The starting design is a 121-residue nanobody directed at a histidine-containing phosphotransfer (HPt) domain protein from an unclassified Mucilaginibacter. It does not settle into a reliable position on the target, so no contacts can be assigned to it. All structures and binding effects described here come from computation, not experiment.

Target sequence: MNANKPYDLTTIYAISDNNPEFLEKLLLVFTDAVSADIISLKAAANDNNWPEVGQLAHKIKPSLSHFGITSLTDVIRGLEHNSGTDSAYLKAMVNQLDNVMGNVLMGLKEEFPAVFK

Starting nanobody: QVQLVESGGGLVQAGGSLRLSCAASGFTDDILFTAWYRQAPGKEREWVAAIWPEDGRERYADSVKGRFTISRDNAKNTVYLQMNSLKPEDTAVYYCNVFADSPRASEYDYWGQGTQVTVSA

Here is the predicted structure of the unmutated complex.
Amino acid sequence: MNANKPYDLTTIYAISDNNPEFLEKLLLVFTDAVSADIISLKAAANDNNWPEVGQLAHKIKPSLSHFGITSLTDVIRGLEHNSGTDSAYLKAMVNQLDNVMGNVLMGLKEEFPAVFK
Amino acid sequence: QVQLVESGGGLVQAGGSLRLSCAASGFTDDILFTAWYRQAPGKEREWVAAIWPEDGRERYADSVKGRFTISRDNAKNTVYLQMNSLKPEDTAVYYCNVFADSPRASEYDYWGQGTQVTVSA
Repeated sequence: MNANKPYDLTTIYAISDNNPEFLEKLLLVFTDAVSADIISLKAAANDNNWPEVGQLAHKIKPSLSHFGITSLTDVIRGLEHNSGTDSAYLKAMVNQLDNVMGNVLMGLKEEFPAVFK
Repeated sequence: QVQLVESGGGLVQAGGSLRLSCAASGFTDDILFTAWYRQAPGKEREWVAAIWPEDGRERYADSVKGRFTISRDNAKNTVYLQMNSLKPEDTAVYYCNVFADSPRASEYDYWGQGTQVTVSA
């Protein structure tokens, strides 16, 4: 799964310098933190708590850059700055975030099976 | 409370030098790495350099290799970016980033507010 991956680990590889212990730590911290934040973001959206959705989107946004998840750039900005946006549209954006992140997590487990099991 | 404070930005002529500082305080978790990113107007934020405090390993983006040097002063808990042979293309806001070892996934990815570097022709 090369050219169509939902993430780009070029920066993470450059930083870890092919050190498997460093790479494992970065992957585990990222996936644990993002999974927890997505769960919280979905719960906030189900409660129509759009300020909380915005705070969680703000928190998640820099990590998406680290892991080269560029397909979510507009989605995460829209969820962060959500005042005045129709709630049905925002919920569709939450679904898109969840779907892409699910694909990211699945792809990481496939590429690094020893790290995640 | 965690704080990252960047300093050392400014205006410099092409071919000149600047040294950026990132002073870190308030961390209770171990720091995995400290990095510099930059963002030019109308562009996406891009990685520049990183240092791992435990073994002092340094890494650089290809665009700055040989011109920029990242270093750490353990006594001051401060990371530096020495920027030499500056080009107009290096004009950007430079951000300090700390990635912490947070096994409980509470807060792990910290960013400073940025310092402006402007390189004139």

Residues are numbered sequentially along each chain, not by an antibody scheme. Every substitution is made in the binder, and each variant is built on and compared with the current lead, initially the starting design.

## Variant 1: F99A

F99A strips the aromatic ring from a CDR3 residue with no assignable contacts. Predicted binding is weaker. The pose remains uncertain, so the loss of hydrophobic surface is only a possible cause.

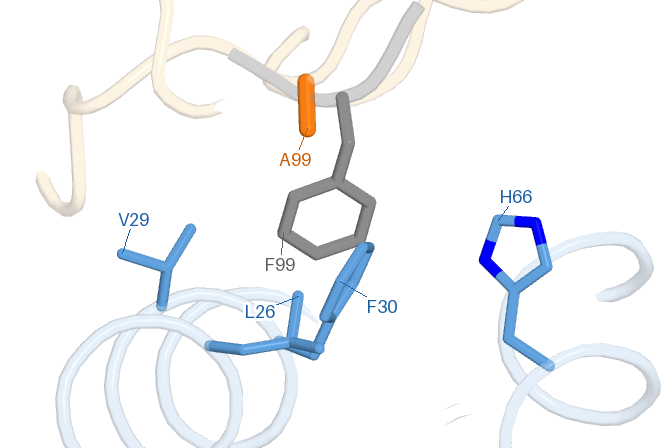
F99A beside target L26, V29, F30 and H66, with the old side chain in gray, the new one in orange and target residues in blue. The close-ups each come from a single predicted structure, whose polar contacts are dashed; some don't hold up in repeat predictions, and the text doesn't count them.

## Variant 2: F33Y, D55S, R59H, D109N

These substitutions span all three CDRs, at positions with no known partners. The variant comes out behind in the prediction. Its placement is still unresolved, and no single change can be blamed.

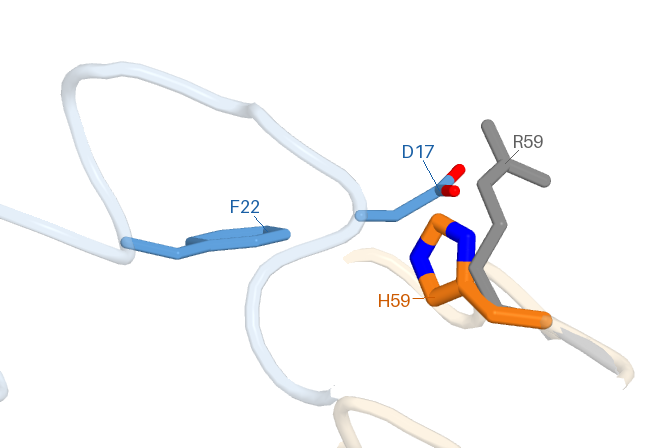
R59H with target D17 and F22, the old binder overlaid on the new pose.

## Variant 3: D109T

D109T replaces a CDR3 carboxylate, whose contacts are unknown, with a branched, neutral side chain. It is predicted to diminish binding. No dependable interface emerges to show why.

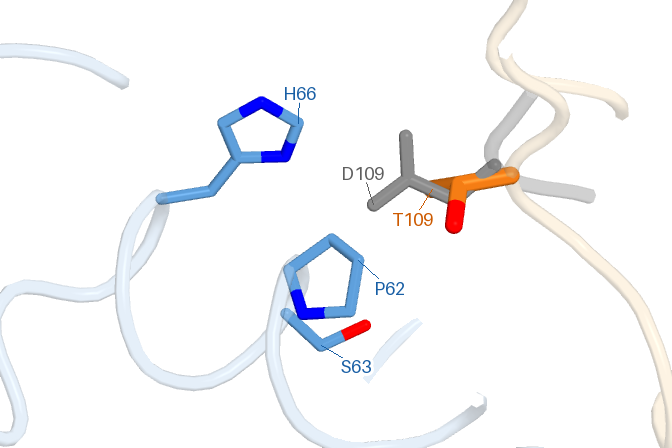
D109T with target P62, S63 and H66.

## Variant 4: D109P

The same aspartate becomes proline. This variant is also expected to be a weaker binder, and it has no settled pose. Threonine and proline both remove the carboxylate, which suggests that this group is useful.

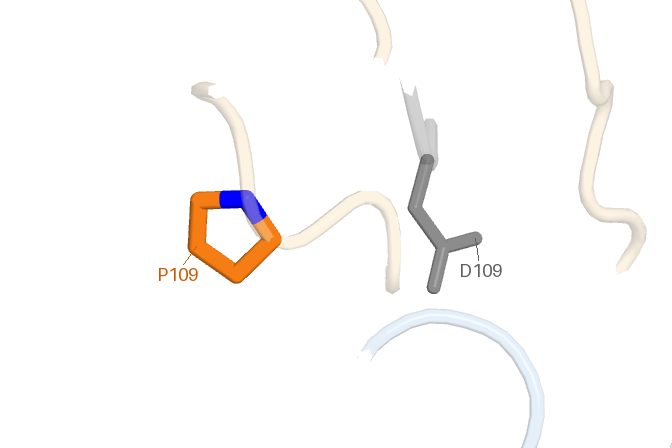
D109P, the old binder overlaid on the new pose, with no target residue near enough to draw.

## Variant 5: S106A

S106A removes a hydroxyl from a CDR3 residue with no established partner. Predicted binding is essentially unchanged. The pose stays undefined, and the hydroxyl appears to contribute little.

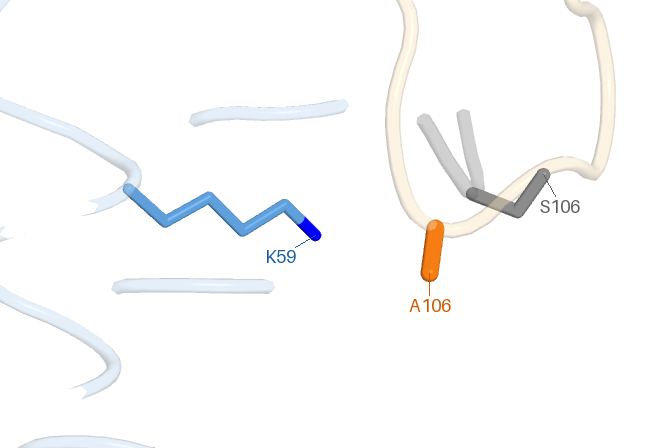
S106A with target K59.

## Variant 6: Y108F

Y108F deletes another CDR3 hydroxyl of unknown role and keeps the ring. The variant comes out level in the prediction. Without a trustworthy pose, this says little about the group's value in a formed interface.

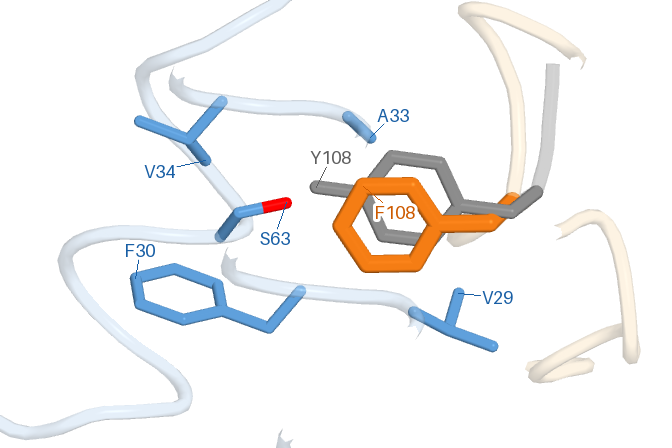
Y108F with target V29, F30, A33, V34 and S63.

## Variant 7: L32N, F33H, F99I, Y108L

Two hydrophobic CDR1 residues become more polar and two CDR3 aromatics become aliphatic, all at positions without defined contacts. The variant is inferior by the score. Its binding position is unclear, and reduced nonpolar or aromatic surface is a tentative explanation for the set as a whole.

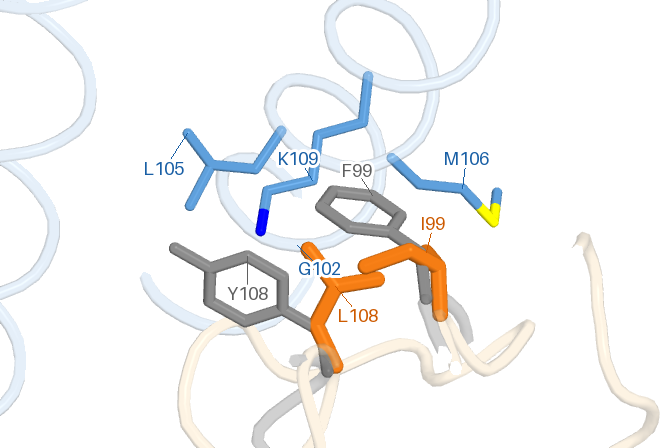
Y108L and F99I with target G102, L105, M106 and K109, the old binder overlaid on the new pose.

## Variant 8: S106G

S106G removes the side chain of this CDR3 serine, which still has no assigned partner. Predicted binding is stronger, and the variant becomes the current lead. A defined pose now appears, with G106 just grazing target K59. Since alanine made no difference, glycine probably helps by allowing a backbone turn or close approach that serine and alanine both hinder.

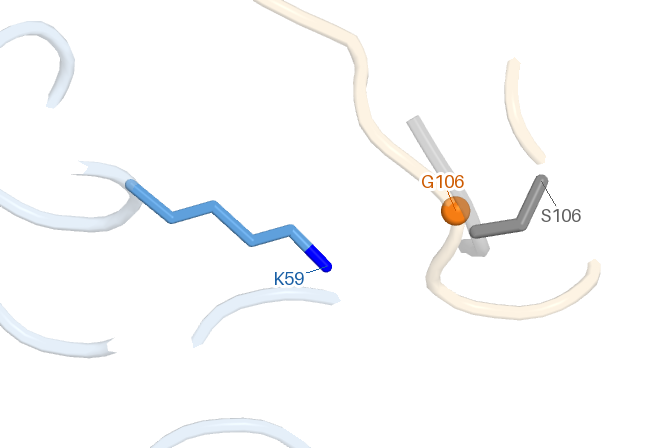
S106G with target K59.

## Variant 9: W52R

W52R alters a CDR2 tryptophan that hydrogen-bonds to the backbone of target I15 and rests against I15, S16, F22 and L26. The substitution is predicted to boost binding greatly and is carried forward.

R52 bonds to the backbones of both I15 and S16 and still lies against F22. Binder L32, F33 and R59 gain contacts with target F22, H66 and A14, respectively. Arginine's several hydrogen-bond donors likely suit the backbone carbonyls at this helix end, and its slimmer shape may let neighboring residues settle closer.

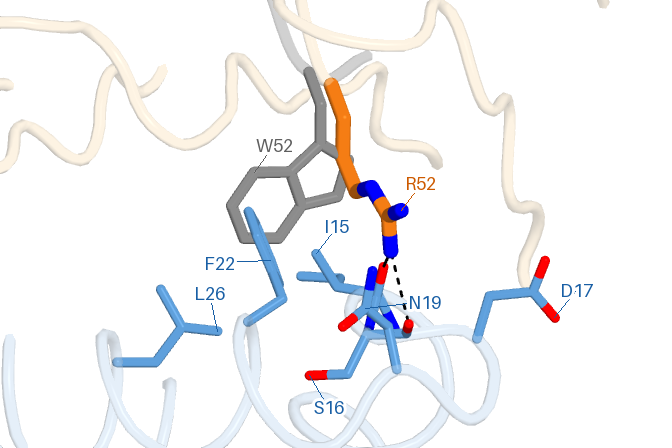
W52R with target I15, S16, D17, N19, F22 and L26.

## Variant 10: R59Y

Binder R59 in CDR2, here changed to tyrosine, forms a salt bridge with target D17, bonds to the A14 backbone and touches A14, I15 and D17. Predicted binding is much weaker. Y59 touches the same three residues but makes neither polar interaction, implying that surface contact cannot replace them. Contact with target F30 also passes from binder Y108 to F99.

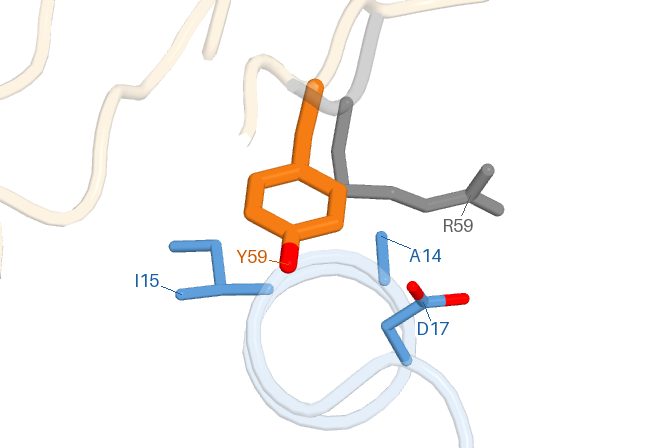
R59Y with target A14, I15 and D17.

## Variant 11: A105P

A105P places proline at a CDR3 position whose backbone hydrogen-bonds to target K59. The variant comes out ahead in the prediction and becomes the current lead. P105 has no persistent target contact in this model, although framework Y37 now meets target S65. The local contacts do not explain the gain, but proline may stiffen the loop in a favorable shape.

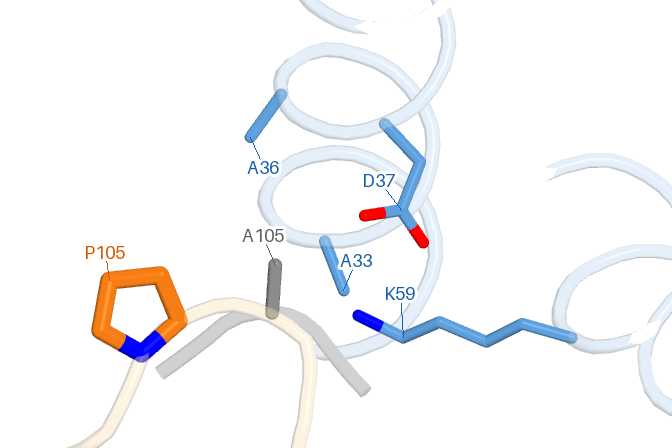
A105P with target A33, A36, D37 and K59.

## Variant 12: E58I

E58I makes a CDR2 residue hydrophobic at a position with no lasting target contact. Predicted binding is about the same, and the current lead stands. I58 likewise stays off the target, while neighboring R59 loses its close contact with target A14 and I15 at no evident net cost.

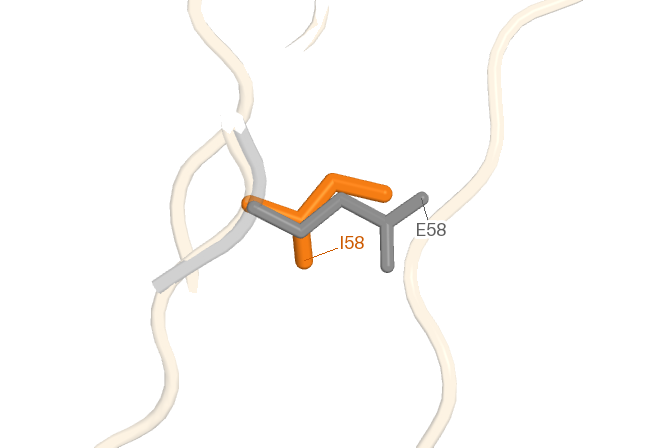
E58I, with no target residue near enough to draw.

## Variant 13: D30N, P53E, E58I, R104D

None of these four binder residues, spread across the three CDRs, consistently touches the target. The combination is superior by the score, and all four substitutions are carried forward.

The new side chains also stay clear of the target. Elsewhere, binder E54 gains a hydrogen bond to target N19 and D109 settles against H66, while R59 loses contact with I15. The benefit is probably indirect, through loop shape or charge. E58I was neutral alone, and no single substitution can be credited.

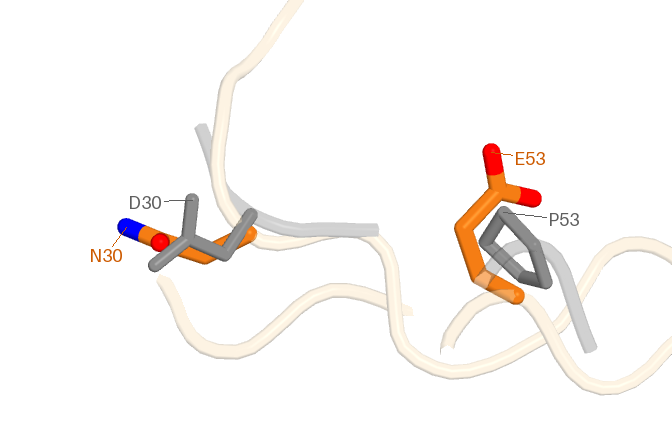
D30N and P53E, with no target residue near enough to draw.

## Variant 14: R57N

R57N replaces the other CDR2 arginine that forms a salt bridge with target D17. The result is expected to be a far weaker binder. N57 hydrogen-bonds to D17, but a neutral amide is apparently a poor substitute for the charge. Binder Y37, E44 and D109 lose close contacts with target S65, T70 and H66, respectively, while Y108 gains one with S63, suggesting a wider shift.

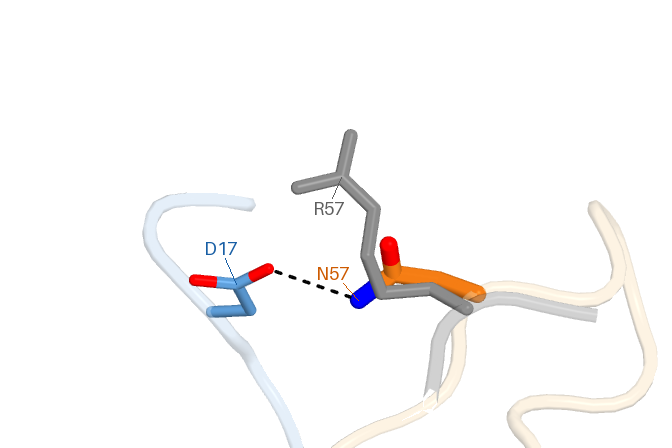
R57N with target D17.

## Variant 15: R59I

In the current lead, binder R59 lies against target D17 and pairs with its charge. Replacing it with isoleucine is predicted to diminish binding sharply. I59 touches I15 and D17 but, like tyrosine, offers no salt bridge, the likely common cause. The framework contacts with target S65 and T70 disappear, and new links from binder E54 to target K25 and from Y108 to S63 do not compensate.

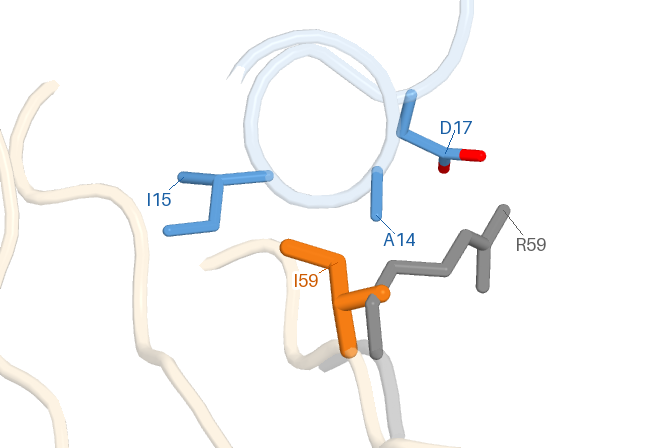
R59I with target A14, I15 and D17.

## Variant 16: I31V, I58P, P105S, G106D

Binder I31 and I58 have no regular target contact, P105 now rests on target A33, and G106 skims target K59. Changing all four puts the variant far behind in the prediction.

S105 loses the A33 contact. D106 makes a backbone hydrogen bond to K59 but brings a negative charge close to target D37, and contacts with S65, T70 and H66 are also lost. Repulsion and a disturbed CDR3 turn are plausible causes, though the four effects cannot be separated.

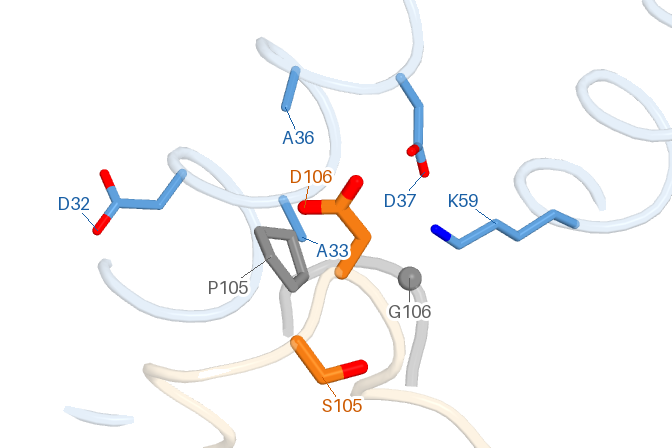
G106D and P105S with target D32, A33, A36, D37 and K59.

## Variant 17: D109S

D109S shortens a CDR3 residue that now hydrogen-bonds to target S63 and H66 and sits against H66. Predicted binding is weaker. S109 keeps both bonds but loses the snug fit to H66, while binder E107 gains a salt bridge to target K59 and Y108 meets target F30 and S63. Together with the threonine and proline results, this suggests that the charged carboxylate is the better partner here.

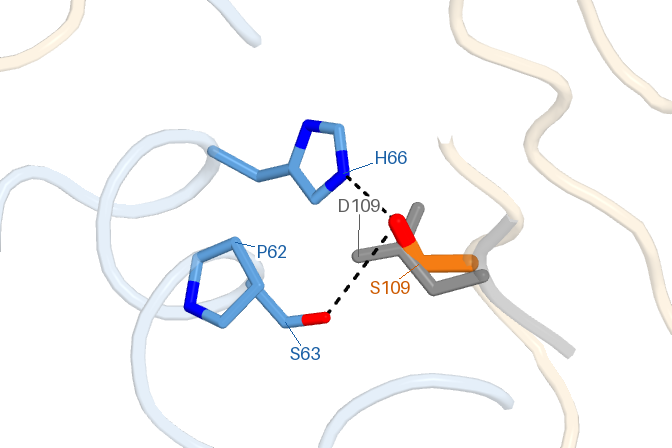
D109S with target P62, S63 and H66.

## Variant 18: D55N

D55N neutralizes a CDR2 aspartate that does not durably engage the target. The variant ties with the current lead in the prediction and is not retained. N55 also has no stable partner. A new salt bridge from binder D101 to target K25 may offset the lost contacts of binder F33 with F22 and E54 with N19.

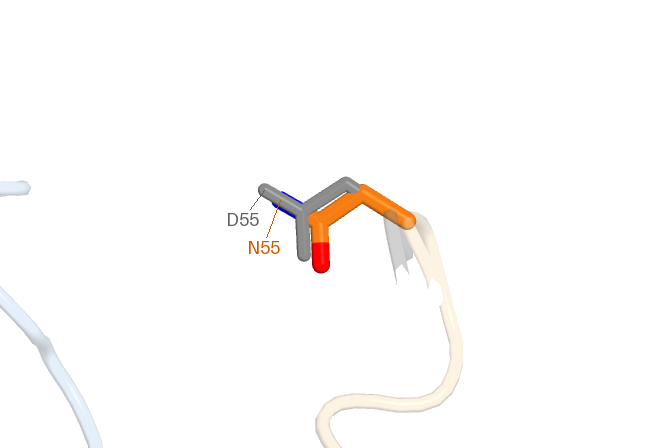
D55N, with no target residue near enough to draw.

## Variant 19: D101Y

D101Y puts an aromatic ring on a CDR3 residue that lies against target V29. The variant is far inferior by the score. Y101 still touches V29 and binder E54 gains a salt bridge to target K25, but Y37, E44 and D109 lose their close contacts with S65, T70 and H66. The bulkier side chain may push the binder out of position.

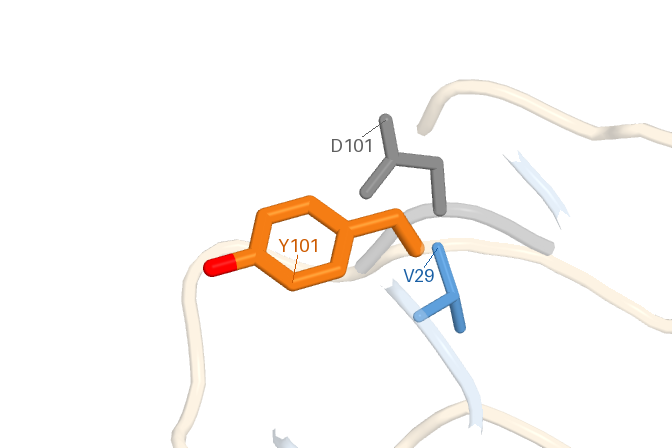
D101Y with target V29.

## The final design

Variant 13 is the best design overall, carrying D30N, W52R, P53E, E58I, R104D, A105P and S106G. Its predicted binding is much stronger than that of the starting design, and its interface is modelled with confidence.

Final nanobody: QVQLVESGGGLVQAGGSLRLSCAASGFTDNILFTAWYRQAPGKEREWVAAIREEDGRIRYADSVKGRFTISRDNAKNTVYLQMNSLKPEDTAVYYCNVFADSPDPGEYDYWGQGTQVTVSA

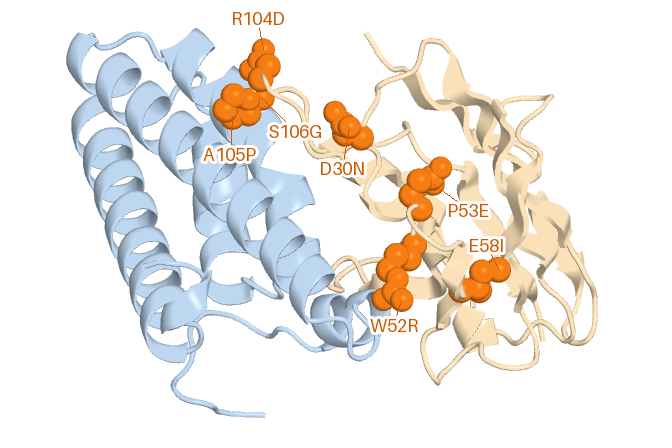
The final complex, with the target in pale blue, the binder in pale orange and side chains that differ from the start as orange spheres.

## What the target wants

The predictions favor arginine at binder positions 52, 57 and 59, facing the target segment from I15 to N19. R52 bonds to the backbone, R57 and R59 both pair with D17, and E54 adds a hydrogen bond to N19.

The target's nonpolar helical surface is met by mostly hydrophobic and aromatic side chains. Binder L32, F33 and F99 cover target F22, L26 and V29 between them, W47 and A50 meet I15, and Y108 lies across V29 and A33.

Around target H66, the predictions favor aspartate at binder position 109, bonded to S63 and H66. The framework takes part too, with Y37 and W111 against H66 and E44 reaching T70 and T73. In CDR3, proline at 105 and glycine at 106 are preferred, probably for the loop shape they allow, whereas positions 55 and 58 tolerate the single changes tested.

The predictions argue against removing either positive charge at target D17, reducing binder F99 to alanine, replacing D109 or putting a bulky ring at 101. More tentatively, they also disfavor an acidic residue at 106, next to target D37.